# Mutating a minibinder against Pcc1

An arginine stood on a helix of the transcription factor Pcc1, from the leotiomyceta fungi, carrying the only positive charge in the site examined here. A 76-residue minibinder was varied against this target in a ranked series of mutants.

The target sequence, possibly a single domain: MAAQSDPEFPCSLTIDVPLPTARLASAALQSLRVDQELSPLVRRSFSTIPSPNSPTASSSSSSSPENTVLRTEYKATTNRMLRVAVNGFMESLSTVLGVMEELDVDVLGRDQ

The starting binder: SNRMSLAEFFAAANNEVRDNAETIDEPLYFGEDDPDLDYYAVAERDEDDPNIITIYVYDRADDSGIPVATMTLKYR

The predicted pose of the binder on its target:
Amino acid sequence: MAAQSDPEFPCSLTIDVPLPTARLASAALQSLRVDQELSPLVRRSFSTIPSPNSPTASSSSSSSPENTVLRTEYKATTNRMLRVAVNGFMESLSTVLGVMEELDVDVLGRDQ
Amino acid sequence: SNRMSLAEFFAAANNEVRDNAETIDEPLYFGEDDPDLDYYAVAERDEDDPNIITIYVYDRADDSGIPVATMTLKYR
């Protein structure tokens, strides 16, 4: 049985957050996966996807599109739980991106 | 402070869309005319699937036309 179709979780939303680079999107995903504490009334999944606005999407067979968009999916029992989840997500994302910028852990592409 | 965070703004926009889902035939604007908000949103019903509404959230200070977040609501 696919857990995504659980009728006890009728409220859902998907948040796509475009980020400057695929490396940043991947780093944010990894940080959010370990720094998340959710209610058992909420389901969450993270992924990275290519930008739908990419002007360089020429062919689906030969290109290696960069996954610069962080996609987060939530399913919840109520809209109130979704609201709590979105608030926590945005706070966590802001913290993760701020820490990466402050620590200068090769986030800006520096080799030193 | 009376300023909404991005997450609070998402929640308000989501509630507005859910309250008006049956009547959204044209794009619904939320927060566009309120200068005290840092964000505004546009909700549009999908042309191919009437059970899907997409909410685009924009930063009021950003002229790029790129949403800072996108929400997709799907009804059962």

All structures and effects on binding came from a computer model, not from measurement. Each mutant was compared with the parent sequence, meaning the best design up to that point. Residues belong to the binder unless assigned to the target.

## Serine in place of Asn14

Serine in place of Asn14, in the first helix, made the design less likely to bind, by the model. Neither version could be placed reliably on the target, so no contact explained the drop.

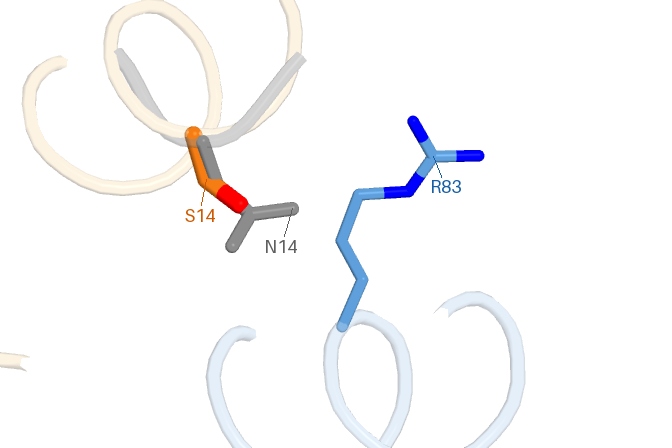
Serine (orange) in place of Asn14 (gray) near target Arg83 (blue), with the old binder overlaid on the new pose. These views use one predicted model apiece and draw its polar contacts as dashes; the discussion ignores those that don't recur across predictions.

## Tyrosine in place of Phe10

Tyrosine in place of Phe10 was predicted to be harmful. It added a hydroxyl to a ring on the first helix, but with both poses uncertain, the cause remained unclear.

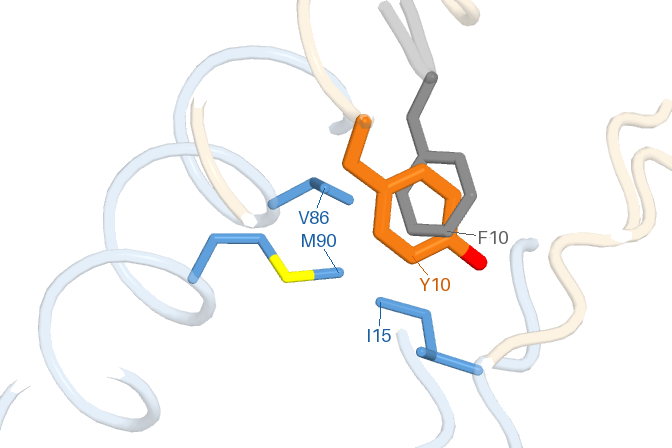
Tyrosine in place of Phe10, with target Ile15, Val86 and Met90.

## Glutamine in place of Thr72

With glutamine in place of Thr72, in the fourth strand, the mutant underperformed in silico. Threonine generally suits strands better, though there was no dependable complex to support that reading.

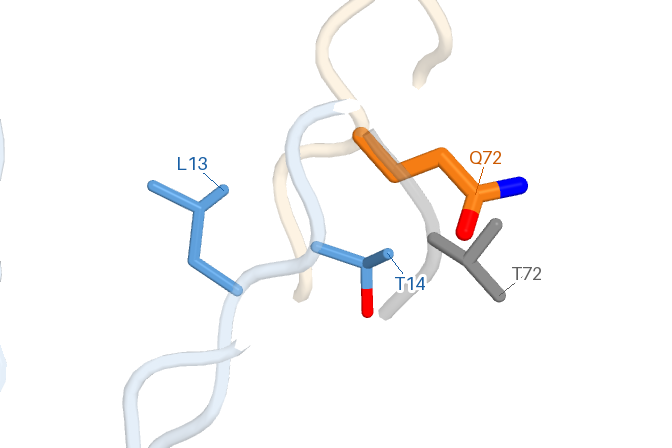
Glutamine in place of Thr72, with target Leu13 and Thr14.

## Valine in place of Arg76

Valine in place of Arg76, the last residue, was predicted to be harmless. The valine settled against target Pro10, but this brought no clear gain, and the starting binder remained the parent sequence.

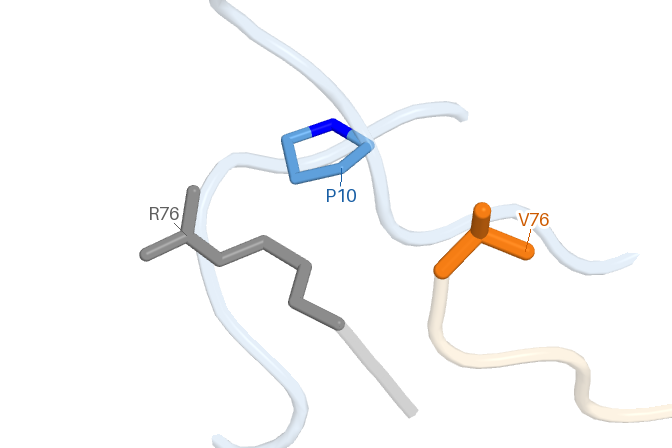
Valine in place of Arg76 beside target Pro10, with the old binder overlaid on the new pose.

## Asparagine, methionine and glutamine in place of Ser5, Arg18 and Arg76

Asparagine in place of Ser5, methionine in place of Arg18 and glutamine in place of Arg76 made the design far more likely to bind, by the model. A defined pose emerged. Asn5, in a loop, hydrogen-bonded to target Ser94, Met18 on the first helix lay against target Arg83, and the backbone of Gln76 hydrogen-bonded to target Asn79.

Removing Arg18 may have relieved repulsion from the target's arginine, but no single mutation could be credited. This mutant became the parent sequence.

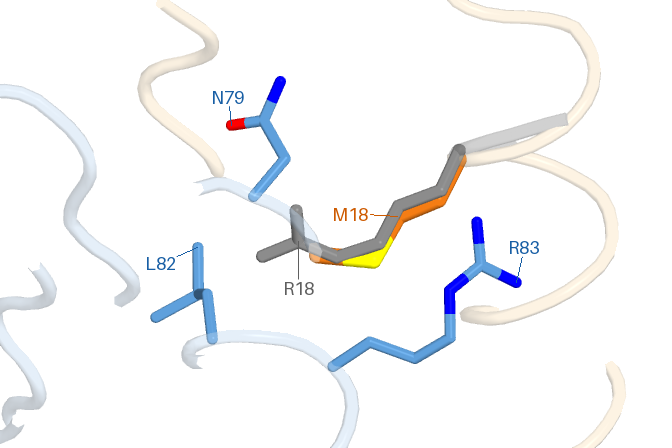
Methionine in place of Arg18 near target Asn79, Leu82 and Arg83, with the old binder overlaid on the new pose.

## Arginine in place of Ala11

Arginine in place of Ala11 made little difference in silico and was not kept. Both side chains touched target Met90 from the helix, suggesting that arginine's hydrocarbon stem could stand in for alanine's methyl group.

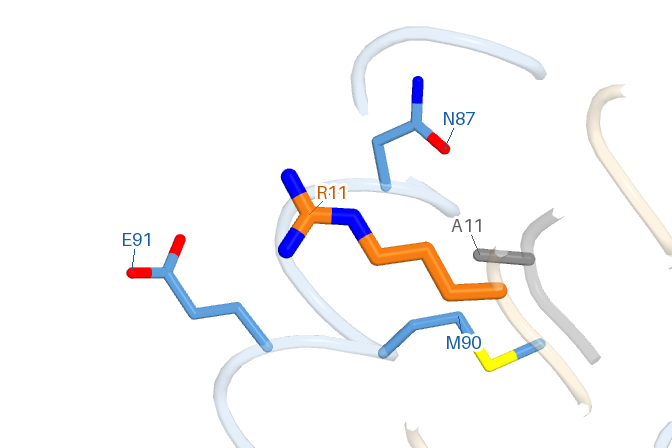
Arginine in place of Ala11, with target Asn87, Met90 and Glu91.

## Asparagine in place of Thr70

Asparagine in place of Thr70 was predicted to be harmless, and threonine stayed. Either residue joined the fourth strand to target Asp16 through a hydrogen bond between backbones, which needs no side-chain atoms.

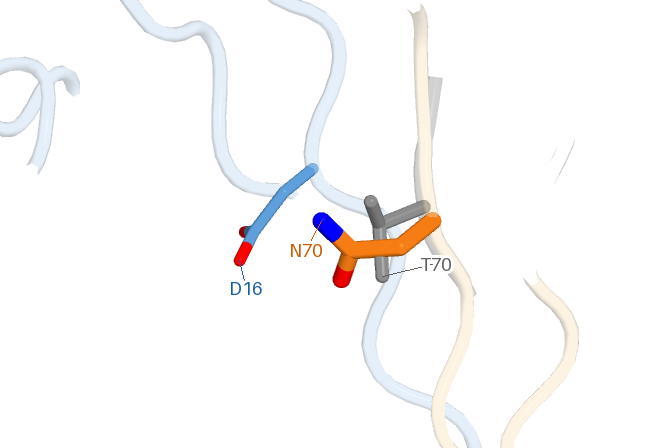
Asparagine in place of Thr70, with target Asp16.

## Glutamate, leucine and valine in place of Ile66, Met71 and Tyr75

Glutamate in place of Ile66, leucine in place of Met71 and valine in place of Tyr75 left the design about as likely to bind, by the model. In a loop, Glu66 hydrogen-bonded to target Asn53, where isoleucine had simply rested. On the strand, Leu71 kept methionine's contacts with target Leu13 and Ile15 and added target Val86.

Val75, however, lost tyrosine's faint touch on target Asn79, and Gln76 lost its bond to that residue. Gains and losses may have cancelled, and none of these mutations was carried forward.

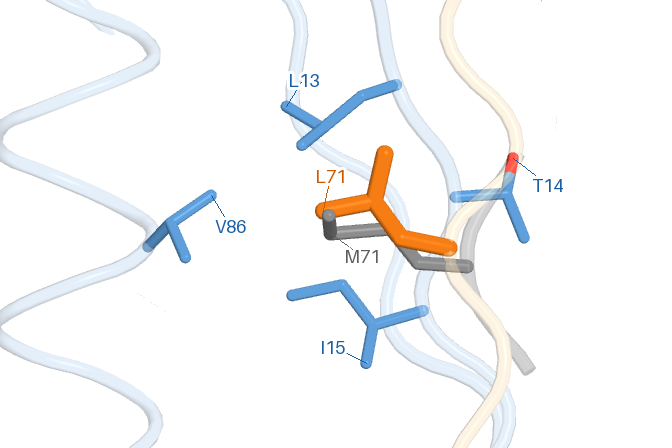
Leucine in place of Met71, with target Leu13, Thr14, Ile15 and Val86.

## Tyrosine in place of Thr70

Tyrosine in place of Thr70 underperformed in silico. The backbone bond survived and the ring lay against target Asp16 and Pro18, but Gln76 lost its bond to target Asn79. Since the smaller asparagine was tolerated, the bulky ring may have shifted the strand.

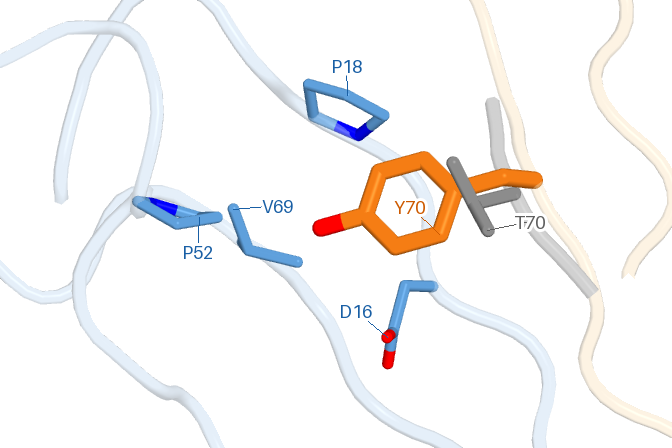
Tyrosine in place of Thr70, with target Asp16, Pro18, Pro52 and Val69.

## Threonine in place of Ala7, leucines in place of Asn15 and Lys74

Threonine in place of Ala7, with leucines in place of Asn15 and Lys74, was predicted to be very harmful. In the parent sequence, Ala7 nestled against target Met90, Leu93 and Ser94, Asn15 hydrogen-bonded to target Arg83, and Lys74 paired backbones with target Ser12. The mutant had no reliable pose. Crowding at position 7 or a lost polar group at 15 could have contributed, but the effects were not separated.

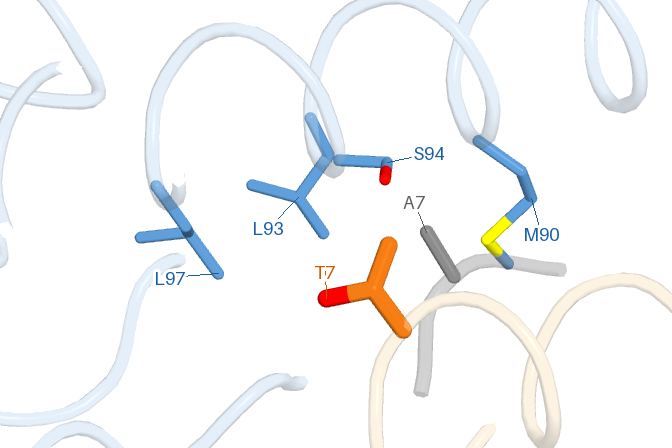
Threonine in place of Ala7, with target Met90, Leu93, Ser94 and Leu97.

## Glutamate in place of Asn15

By the model, glutamate in place of Asn15 made binding less likely. This helix residue gave up its hydrogen bond to target Arg83, merely leaning on it while bonding to target Asn87. The opposite charges formed no salt bridge.

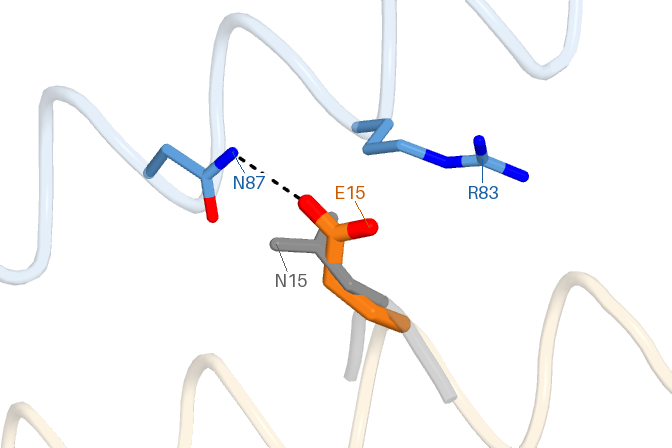
Glutamate in place of Asn15, with target Arg83 and Asn87.

## Threonine, tyrosine and alanine in place of Ala7, Phe10 and Asp19

The mutant with threonine in place of Ala7, tyrosine in place of Phe10 and alanine in place of Asp19 underperformed badly in silico. Besides Ala7's contacts, the helix had offered Phe10 to target Ile15 and Met90, and a salt bridge from Asp19 to target Arg83. Now the binder could not be placed with confidence. Both collapses shared Thr7, making it a suspect, though it was never tested alone.

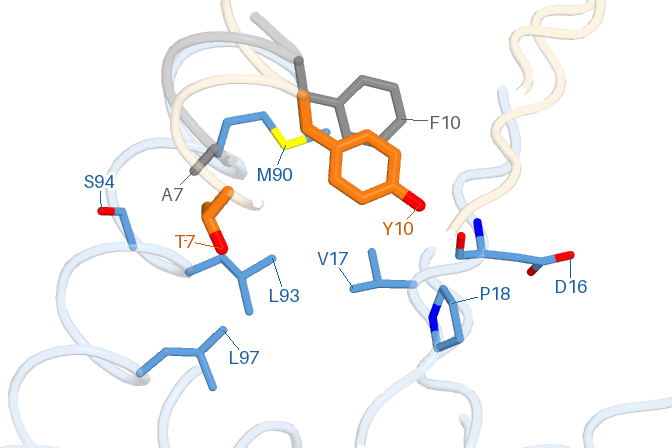
Threonine in place of Ala7 and tyrosine in place of Phe10, with target residues including Val17, Met90, Leu93 and Ser94.

## Serine in place of Asn15

Serine in place of Asn15 was predicted to be harmful. It only grazed target Arg83, and Gln76 lost its bond to target Asn79. With serine shorter and glutamate longer and charged, asparagine's mid-length amide seemed the better fit.

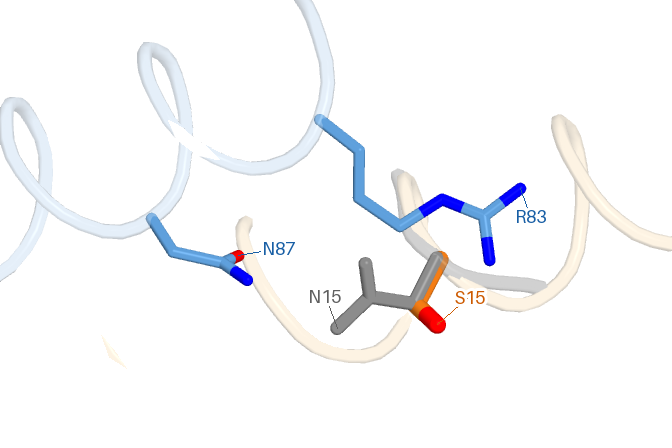
Serine in place of Asn15, with target Arg83 and Asn87.

## Phenylalanine in place of Asn14

Phenylalanine in place of Asn14 outperformed the parent sequence by a wide margin in silico. Asparagine had hardly reached target Leu13 and Val86, whereas the ring pressed against both and against target Arg83. It probably filled a hydrophobic gap between the target's strand and helix, something the small, polar serine tried earlier could not do. The mutation was kept.

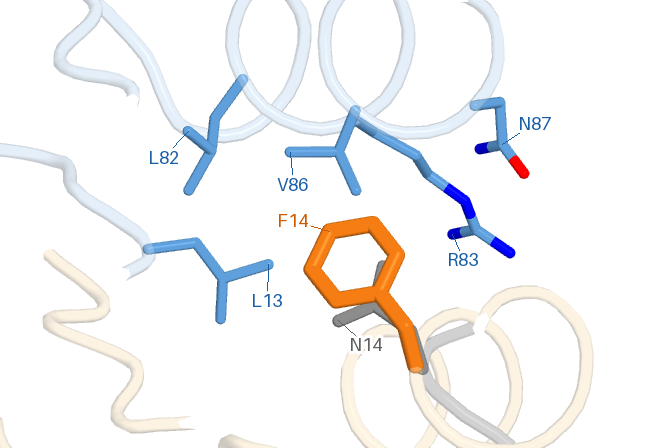
Phenylalanine in place of Asn14, with target Leu13, Leu82, Arg83, Val86 and Asn87.

## Isoleucine in place of Asp19

Isoleucine in place of Asp19 was predicted to be harmless. The salt bridge to target Arg83 vanished, isoleucine found no lasting partner, and Tyr75 came away from target Asn79. The bridge apparently contributed little, as is common for charge pairs open to water. The parent sequence retained aspartate.

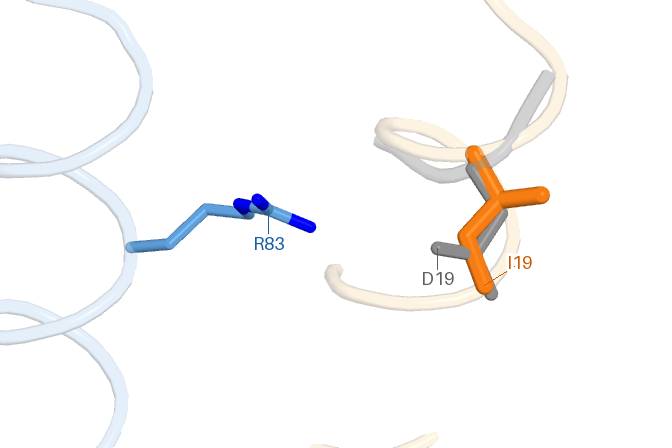
Isoleucine in place of Asp19, with target Arg83.

## Methionine in place of Phe10

Methionine in place of Phe10 was predicted to be helpful and was kept. It held on to target Val17, Met90 and Leu93 while losing target Ile15, so contacts alone did not explain the gain. A flexible hydrophobic chain may have fitted more comfortably than the rigid ring of phenylalanine or tyrosine.

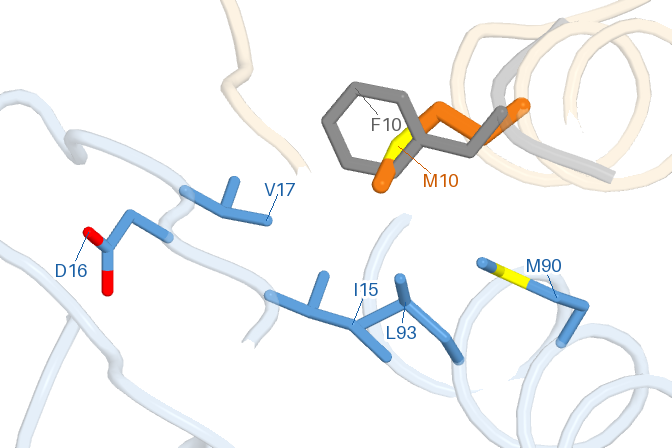
Methionine in place of Phe10, with target Ile15, Asp16, Val17, Met90 and Leu93.

## What Pcc1 wanted from a binder

The best design carried Asn5, Met10, Phe14, Met18 and Gln76. It had a confidently predicted interface and was far more likely to bind than the start, by the model.

Its sequence: SNRMNLAEFMAAAFNEVMDNAETIDEPLYFGEDDPDLDYYAVAERDEDDPNIITIYVYDRADDSGIPVATMTLKYQ

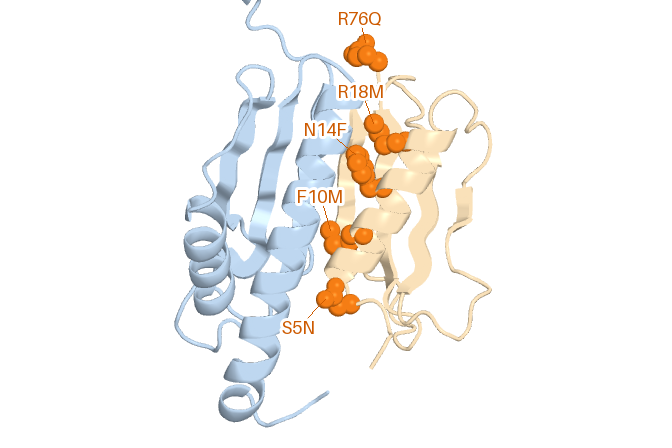
The final complex, with the target pale blue, the binder pale orange and side chains that differ from the start as orange spheres.

The predictions favored a binder helix with a hydrophobic face: a large ring at position 14 against target Leu13, Arg83 and Val86, and flexible methionine at 10 against target Val17, Met90 and Leu93. Small alanine was the safer choice at 7. Position 15 preferred asparagine, which bonded to target Asn87 in the final complex. Asn5, Met18 and Gln76 were favored as a group, while positions 11 and 19 each tolerated a very different side chain.

Alongside the helix, the binder's fourth strand paired its backbone at 70, 72 and 74 with target Asp16, Thr14 and Ser12, while hydrophobic Met71 and Leu73 covered target Leu13. The predictions argued against a bulky ring at 70, a small polar residue at 14, and serine or glutamate at 15. More tentatively, they disfavored threonine at 7, tyrosine at 10, glutamine at 72 and a positive charge at 18, facing the target's arginine.